Student: What surface does this nanobody cover on its target, a PemK/MazF family toxin from Pediococcus pentosaceus?

Target: MAEIKRGDIYYVRLKKTGNHIQEGVRPCLVIQNDKGNEHSPNTIVAPITTAIKNKLATHVRIPYGRAIRGTILCEAVVTISKNSILKNRKSDHLSEETMSKVDEALKISVGL

Starting nanobody: QVQLVESGGGVVQPGRSLRLSCAASGSVSRIPLMGWYRQAPGKQRELVASIFVGDGETNYADSVKGRFTISRDNSKNTMYLQMNSLKPEDTAVYYCYALARSEDSDDPLLLLEYWGQGTQVTVSS

Modelled complex:
Amino acid sequence: MAEIKRGDIYYVRLKKTGNHIQEGVRPCLVIQNDKGNEHSPNTIVAPITTAIKNKLATHVRIPYGRAIRGTILCEAVVTISKNSILKNRKSDHLSEETMSKVDEALKISVGL
Amino acid sequence: QVQLVESGGGVVQPGRSLRLSCAASGSVSRIPLMGWYRQAPGKQRELVASIFVGDGETNYADSVKGRFTISRDNSKNTMYLQMNSLKPEDTAVYYCYALARSEDSDDPLLLLEYWGQGTQVTVSS
Repeated sequence: MAEIKRGDIYYVRLKKTGNHIQEGVRPCLVIQNDKGNEHSPNTIVAPITTAIKNKLATHVRIPYGRAIRGTILCEAVVTISKNSILKNRKSDHLSEETMSKVDEALKISVGL
Repeated sequence: QVQLVESGGGVVQPGRSLRLSCAASGSVSRIPLMGWYRQAPGKQRELVASIFVGDGETNYADSVKGRFTISRDNSKNTMYLQMNSLKPEDTAVYYCYALARSEDSDDPLLLLEYWGQGTQVTVSS
């Protein structure tokens, strides 16, 4: 059982739920707190895309030089089963600086 | 599109070896990861081994570590699974697996899963 942490990026099998995210495997940022990550069969992720049409205040661009490039969609967070995470390896882990920007984008998404 | 064709399955006695092969064709330049899954009767399909195309990093299920070896011949787009010291609990349908970038999406981060038809491996006396 791989232990996932907030700030990790994994490839996740996403189902077509609603009309926003294409079914398939894509990188997602783990945003659930680590107590939840330790104790729950589920976690919460934000998908990552390079196909941005309209920039939003809830978007956080991943800095250049990371293993995964793209924009984190903090408005499109989803709860997933950990079984939906591909167990091959962790793709990346974001810096504290980038996660601080994610924290602010998440507050905007939920009206805080 | 990616096509995967497995070969090498069969019936063998415990302690013997088998080598599975998987040939990939089609849009093979879009494949960052290949691997093997298996499914025993009444069980969920599980990852057996995987290999990253770029750096060759491998991953194995704990139940097969030290007995199975995954490898890849980049020049032939063929992946192999050497299965040594086979046990009855290794009996399953083995599926070749590839994860490939979508040709139809404008998002290069979107990957699609591709599966072979499966090949039966039976380990019994």

Tutor: It covers several strands and their neighbouring loops. Numbering each chain sequentially, CDR3 lies along the target's Val25 and Arg26, while CDR1 and CDR2 meet its Asn88 and Arg89. Mutated residues below are the binder's, and the partners they touch are the target's. All structures and outcomes are computed predictions, untested by experiment.

Student: In CDR3, Ser105 hydrogen-bonds to Gln22, and Leu110 rests against Gln22 and Gly24. True or false: Ser105→Leu + Leu110→Asn strengthens binding.

Tutor: False; predicted binding gets weaker. Leu105 finds no lasting partner, while Asn110 bonds to Val25's backbone and touches Arg26. Losing the Gln22 contacts may outweigh those gains.

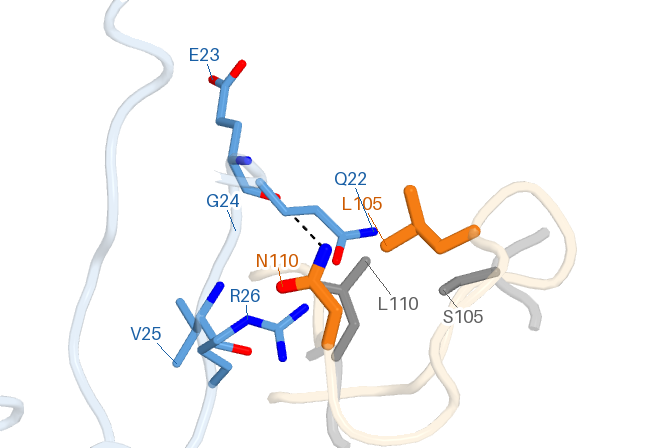
Ser105→Leu + Leu110→Asn near Gln22 and Arg26, with old side chains gray, new ones orange and target residues blue. These views use one predicted model apiece and draw its polar contacts as dashes; the text goes by what most predictions agree on, which may be fewer bonds.

Student: Asp107 forms a salt bridge with Arg26, hydrogen-bonds to Thr49 and Thr50, and touches Ala51. Leu111 contacts Tyr11 and pairs backbones with Val25. How would you characterise Asp107→Tyr + Leu111→Lys?

Tutor: Severely impaired binding is predicted, with no reliable placement on the target. Removing a charged anchor and putting a charge in a hydrophobic site could each be responsible.

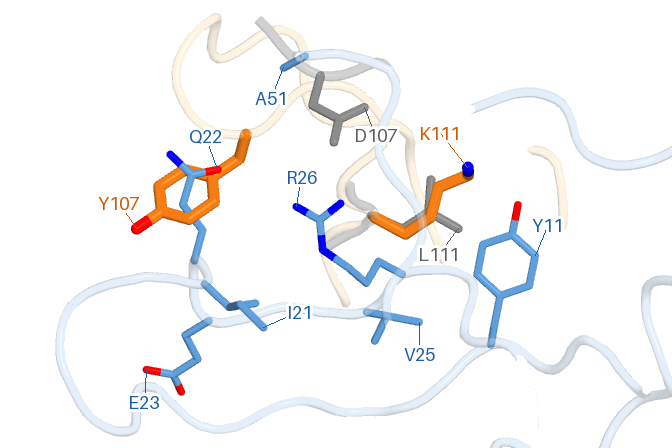
Asp107→Tyr + Leu111→Lys, overlaid on the earlier pose, near Tyr11, Val25 and Arg26.

Student: Phe52 in CDR2 lies against Asn88 and Arg89; Leu109 in CDR3 nestles among Pro27, Ile48, Thr49 and Thr50. Would switching to Phe52→Ser + Leu109→Asn improve our binder?

Tutor: No, it's a predicted sideways move, so we keep the starting design. Ser52 loses contact, as does the binder's Asp55 with Arg89. Asn109 still touches Pro27 and bonds to the Ile48 and Arg69 backbones, perhaps compensating for lost packing.

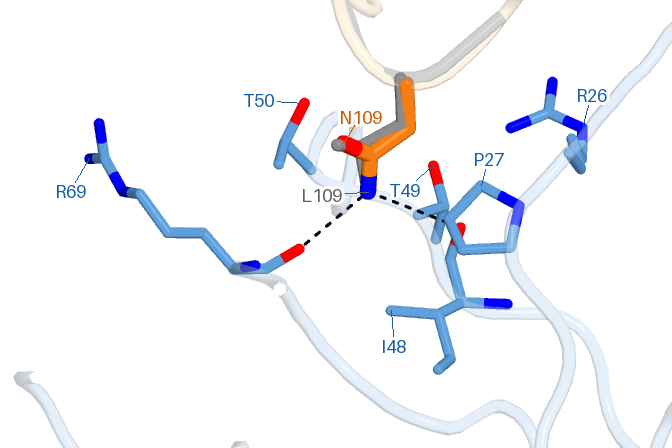
Leu109→Asn beside Pro27, Ile48 and Arg69.

Student: In CDR2, Ser50 hydrogen-bonds to Asn88 and Asp55 pairs with Arg89, while CDR3's Asp107 holds Arg26. Is Ser50→Gly + Asp55→Ser + Asp107→Ser favourable?

Tutor: No, it is predicted to be very unfavourable, and no dependable pose emerges. Stripping polar contacts from both patches probably leaves too little to orient the binder.

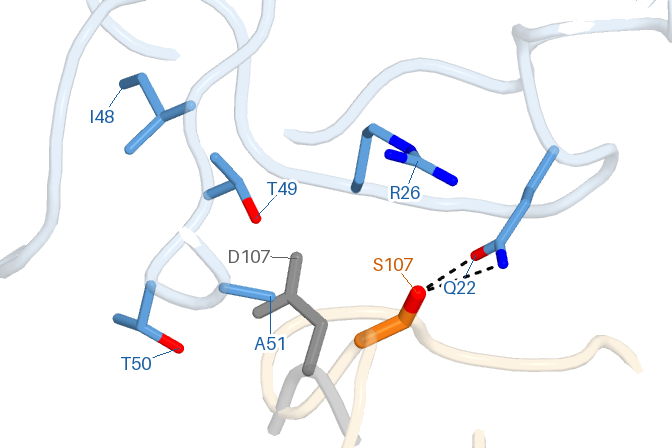
Asp107→Ser near Arg26, Thr49 and Thr50.

Student: Pro32 in CDR1 has no regular partner, Phe52 touches Asn88 and Arg89, and Leu110 touches Gln22 and Gly24. With only Pro32→Asp + Phe52→Ser + Leu110→Asp changed, would binding stay the same?

Tutor: No, it is expected to increase, making this the best design so far. Asp32 forms a salt bridge with Arg89, replacing Asp55's, and Asp110 forms one with Arg26. Ser52 only grazes Arg89. Acids plausibly suit this basic surface, though the credit can't be divided.

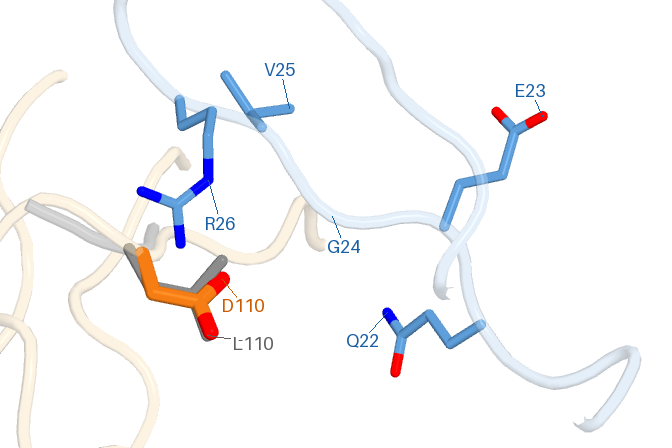
Leu110→Asp beside Gln22, Gly24 and Arg26.

Student: Leu99 in CDR3 sits against Val25, and the new Asp110 pairs with Arg26. True or false: Leu99→Tyr + Asp110→Ser strengthens binding.

Tutor: False; predicted binding gets much weaker, and the pose becomes uncertain. Serine gives up the charge pairing, and tyrosine may be too bulky beside Val25.

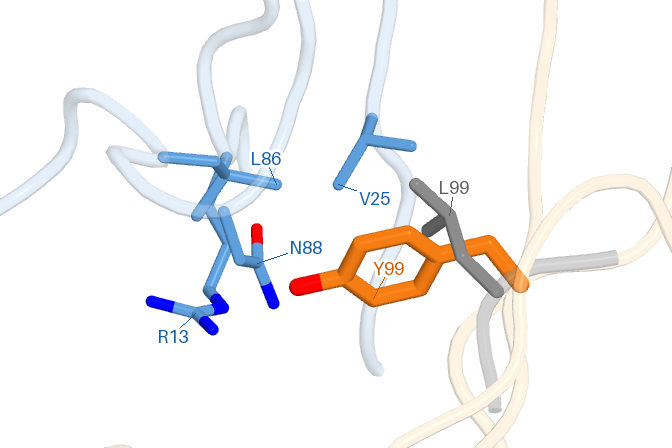
Leu99→Tyr near Val25, Leu86 and Asn88.

Student: Ser52 only brushes Arg89. What is the outcome of Ser52→Glu?

Tutor: Improved binding is predicted, and this becomes the best design so far. Glu52 forms a salt bridge with Arg89. As the only mutation, it earns the credit, probably by supplying both reach and negative charge.

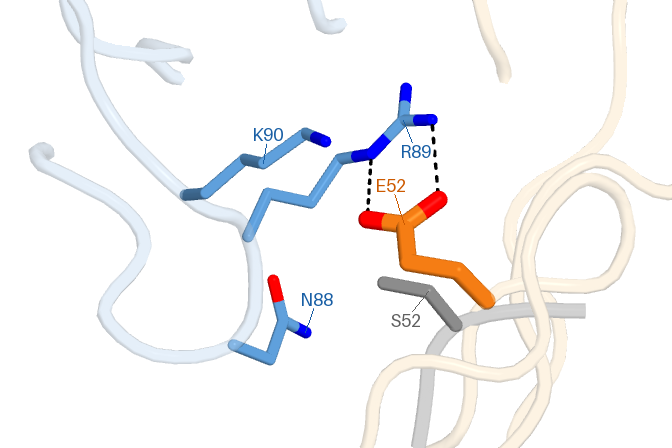
Ser52→Glu beside Asn88, Arg89 and Lys90.

Student: Leu99 now touches Val25 and Arg89, while CDR3's Leu112 skims Gln22, Glu23 and Gly24. Would adopting Leu99→Asp + Leu112→Phe be an improvement?

Tutor: No, a large predicted setback. Asp99 leaves Val25 and pairs with Arg89, Glu52 loses that bridge, and Phe112 makes no lasting contact. The added acid may merely compete for the arginine while sacrificing hydrophobic packing.

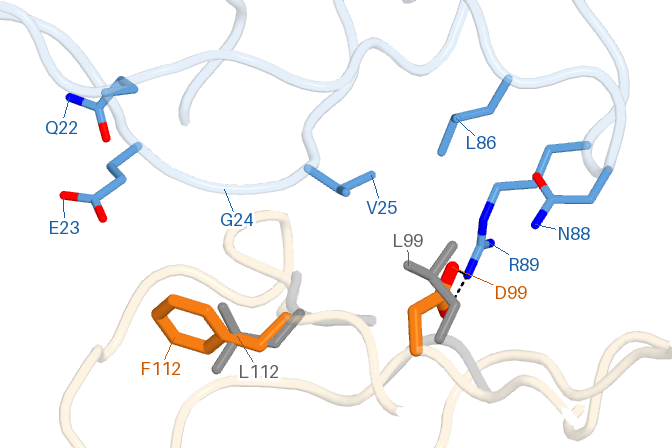
Leu99→Asp + Leu112→Phe near Gly24, Val25 and Arg89.

Student: Glu52 pairs with Arg89, and Asp110 here reaches both Lys16 and Arg26. Is Glu52→Asn + Asp110→Leu a favourable change?

Tutor: No, the prediction is unfavourable. Asn52 scarcely reaches Arg89, and Leu110 lies against Gln22, Gly24 and Arg26. Neutral contact seems a poor substitute for the salt bridges.

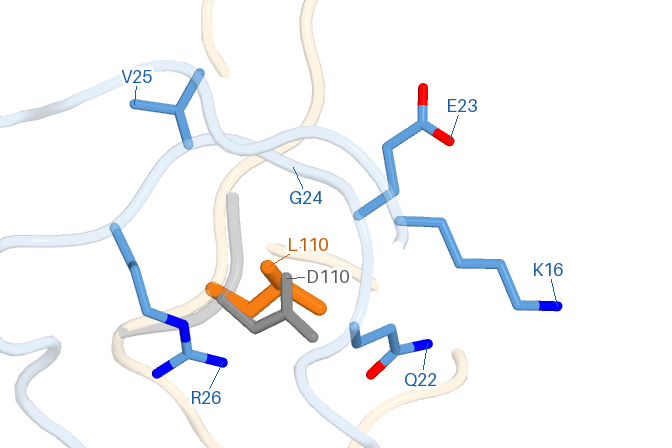
Asp110→Leu near Lys16, Gln22 and Arg26.

Student: Asn59 in CDR2 bonds to Lys87's backbone, and Ser102 in CDR3 has no steady partner. If Asn59→Gln + Ser102→Arg were the only difference, would binding hold level?

Tutor: No, predicted binding increases, and we carry both forward in the best design so far. Gln59 only grazes Asn88 and Lys90, but Arg102 bonds to Glu23's backbone, and the binder's Ser50 gains packing against Asn88. Arginine's reach may explain the gain, though neither mutation appears alone.

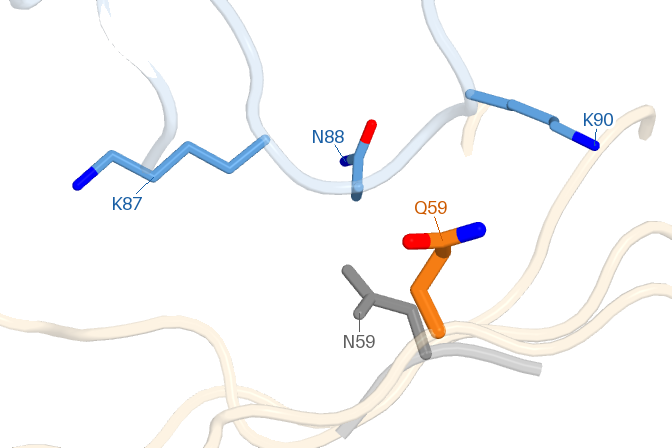
Asn59→Gln near Lys87, Asn88 and Lys90.

Student: Glu57 in CDR2 pairs with Lys90, Leu99 touches Val25, and Leu111 touches Tyr11 and Val25. True or false: Glu57→Gln + Leu99→Ile + Leu111→Val strengthens binding.

Tutor: False; modelled binding falls sharply. Gln57 loses Lys90, Ile99 shifts to Arg89, and Val111 keeps its backbone bond to Val25 but misses Tyr11. These conservative swaps apparently cost both charge and fit.

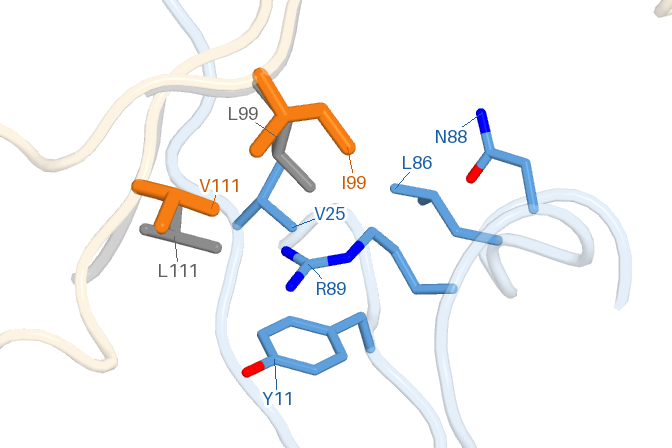
Leu99→Ile + Leu111→Val near Tyr11, Val25 and Arg89.

Student: Ser50 bonds to Asn88's backbone, Glu52 pairs with Arg89, and Leu112 skims Glu23 and Gly24. Characterise Ser50→Tyr + Glu52→Trp + Leu112→Asn.

Tutor: Greatly impaired binding, by prediction. Tyr50 touches Asn88, Trp52 touches Tyr11 and Arg89, and Asn112 grazes Glu23. The hydrogen bond and salt bridge vanish, and the binder's Leu33 loses Asn88 and Arg89, suggesting that the rings crowd this loop.

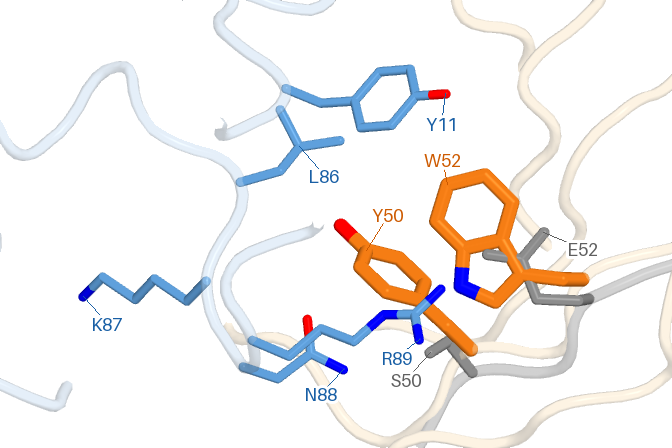
Ser50→Tyr + Glu52→Trp near Tyr11, Asn88 and Arg89.

Student: Leu111 lies against Tyr11 and Val25, with Leu112 at the fringe by Glu23 and Gly24. Would Leu111→Ile + Leu112→Ile give us a better binder?

Tutor: No, a major setback is predicted. Ile111 retains Val25 but loses Tyr11, Ile112 has no steady contact, and the binder's Leu99 slips from Val25 to Leu86. Like valine, isoleucine branches near the backbone, which may keep it from reaching Tyr11.

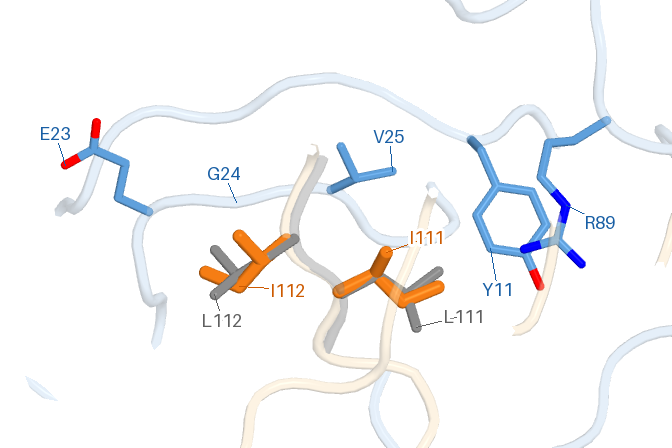
Leu111→Ile + Leu112→Ile near Tyr11, Gly24 and Val25.

Student: Tyr97 in CDR3 hydrogen-bonds to Asn88, Asp107 holds Arg26, Thr49 and Thr50, and Leu109 sits by Pro27 and Ile48. Is Tyr97→Thr + Asp107→Pro + Leu109→Ile favourable?

Tutor: No, it is computed to be strongly unfavourable, with no trustworthy pose. Proline can't reproduce aspartate's polar bonds and may distort the loop, though the other mutations could contribute.

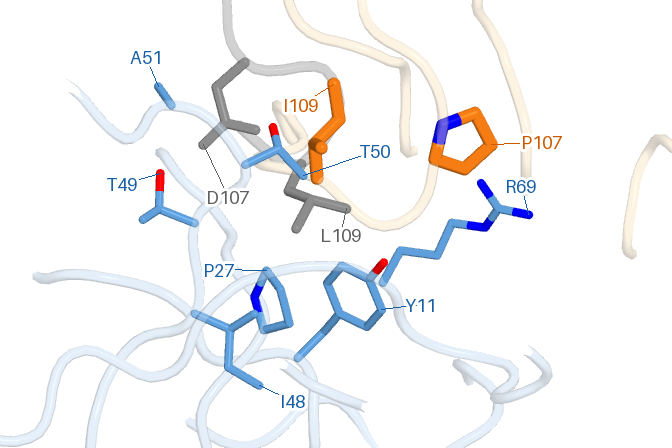
Asp107→Pro + Leu109→Ile near Pro27, Thr49 and Thr50.

Student: Tyr97 bonds to Asn88 through its hydroxyl, and Leu99 rests on Val25. Would binding stay the same with just Tyr97→Phe + Leu99→Tyr?

Tutor: No, it is expected to drop steeply. Phe97 touches Asn88 without bonding. Tyr99 leaves Val25 for Leu86, Asn88 and Arg89, bonding to Asn88, while the binder's Leu33 and Ser50 lose their packing there. The new contacts seem to displace better ones.

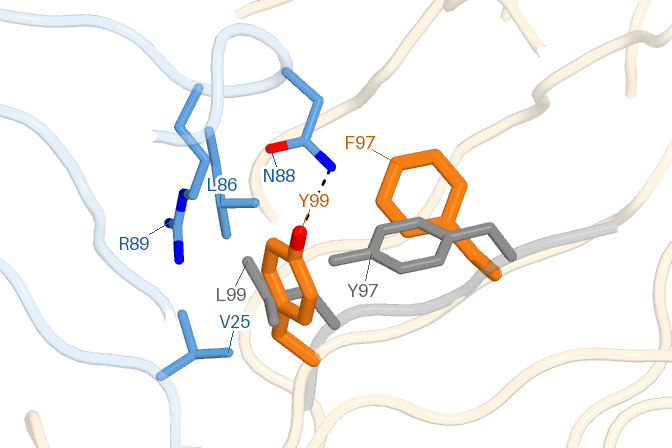
Tyr97→Phe + Leu99→Tyr near Val25, Leu86 and Asn88.

Student: Leu33 in CDR1 touches Asn88 and Arg89, and Ser50 bonds to Asn88's backbone. True or false: Leu33→Tyr + Ser50→Leu strengthens binding.

Tutor: False; predicted binding weakens. Both new residues touch Arg89, and Tyr33 bonds to Lys90's backbone. However, the binder's Tyr37 and Tyr97 lose their bonds to Asn88, and Glu52 loses Arg89. Extra bulk probably shifts the target loop.

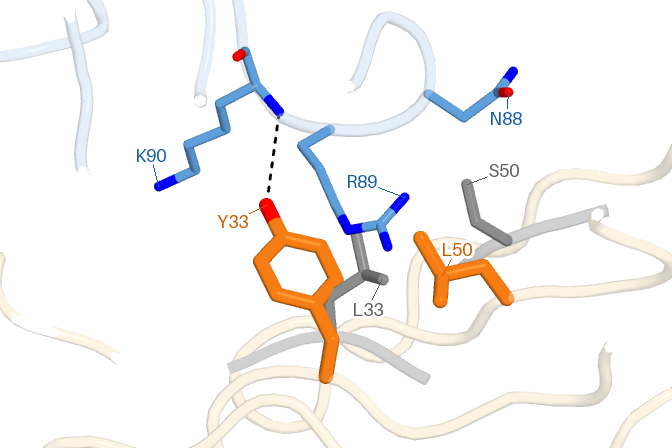
Leu33→Tyr + Ser50→Leu beside Asn88, Arg89 and Lys90.

Student: Ser50 holds Asn88's backbone, Gln59 grazes Asn88 and Lys90, and Arg102 bonds to Glu23's backbone. How does Ser50→Gln + Gln59→Trp + Arg102→Tyr fare?

Tutor: Predicted binding is heavily impaired. Gln50 keeps the backbone bond and Trp59 touches Asn88, but the binder's Leu33, Tyr37 and Tyr97 all lose that asparagine. Tyr102 finds no partner. Both crowding and the lost Glu23 bond may matter.

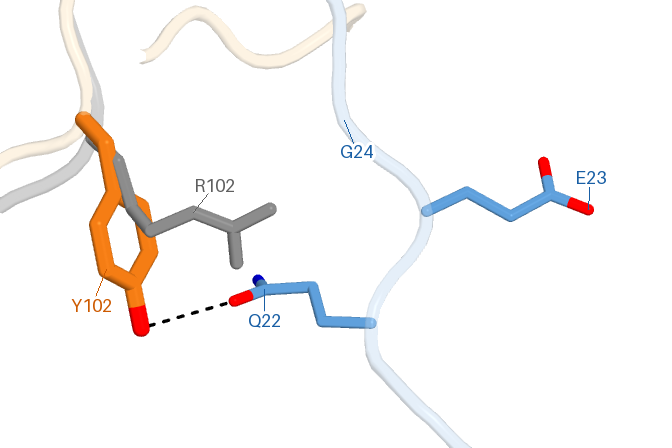
Arg102→Tyr near Gln22, Glu23 and Gly24.

Student: Ser50 contacts Asn88, Leu111 contacts Tyr11 and Val25, and CDR3's Glu113 touches Val25 and pairs with Arg13. Would moving to Ser50→Gly + Leu111→Val + Glu113→Ser be an improvement?

Tutor: No, a severe predicted setback, leaving the pose unresolved. All three side chains shrink, presumably giving up hydrogen bonding, packing and charge pairing together.

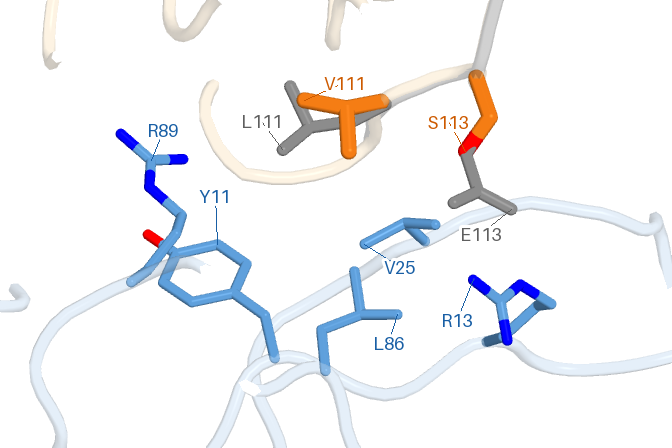
Leu111→Val + Glu113→Ser, overlaid on the earlier pose, near Tyr11, Arg13 and Val25.

Student: Asp107 pairs with Arg26, bonds to Thr49 and Thr50, and touches Ala51. Is Asp107→Asn favourable?

Tutor: No, it is predicted to be highly unfavourable. Asn107 keeps only a hydrogen bond to Thr49. Because the shape hardly changes, this lone mutation points to the carboxylate as the key feature, consistent with every other replacement here.

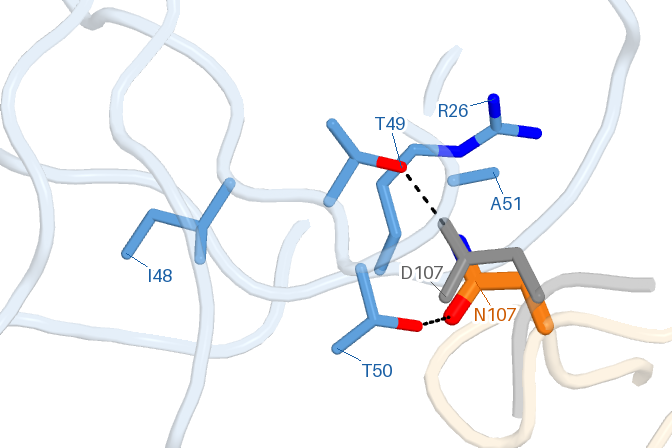
Asp107→Asn near Arg26, Thr49 and Thr50.

Student: Which design comes out best overall?

Tutor: The one carrying Pro32→Asp + Phe52→Glu + Asn59→Gln + Ser102→Arg + Leu110→Asp. It has a confidently modelled interface and is predicted to bind far better than the start.

Its sequence: QVQLVESGGGVVQPGRSLRLSCAASGSVSRIDLMGWYRQAPGKQRELVASIEVGDGETQYADSVKGRFTISRDNSKNTMYLQMNSLKPEDTAVYYCYALARREDSDDPLDLLEYWGQGTQVTVSS

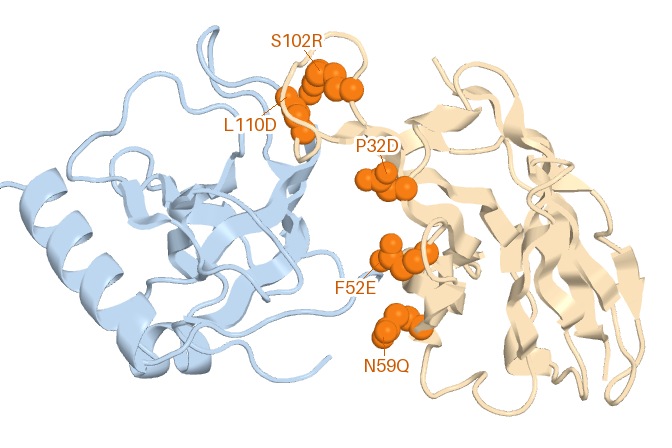
The whole final complex, with the target pale blue, the binder pale orange and side chains that differ from the start as orange spheres.

Student: So what does this target want from a binder?

Tutor: The predictions favor acids facing its basic residues: Asp107 and Asp110 at Arg26, Glu52 at Arg89, Glu57 at Lys90 and Glu113 at Arg13. The evidence is clearest for Asp107 and Glu52, each changed alone. Asp32's salt bridge doesn't persist in the final model, so its role is uncertain.

They also favor leucines at binder positions 99 and 111 against the target's Val25, with Leu111 reaching Tyr11. Around the target's Asn88, they favor a small Ser50, Leu33, and the hydroxyls of Tyr37 and Tyr97. Arg102 adds a bond to Glu23's backbone, while position 109 appears to tolerate asparagine as well as leucine.

The changes to avoid, judging mostly from combined mutations, are neutralising the interface acids, adding bulk around Asn88, replacing Leu99, and putting valine or isoleucine at 111.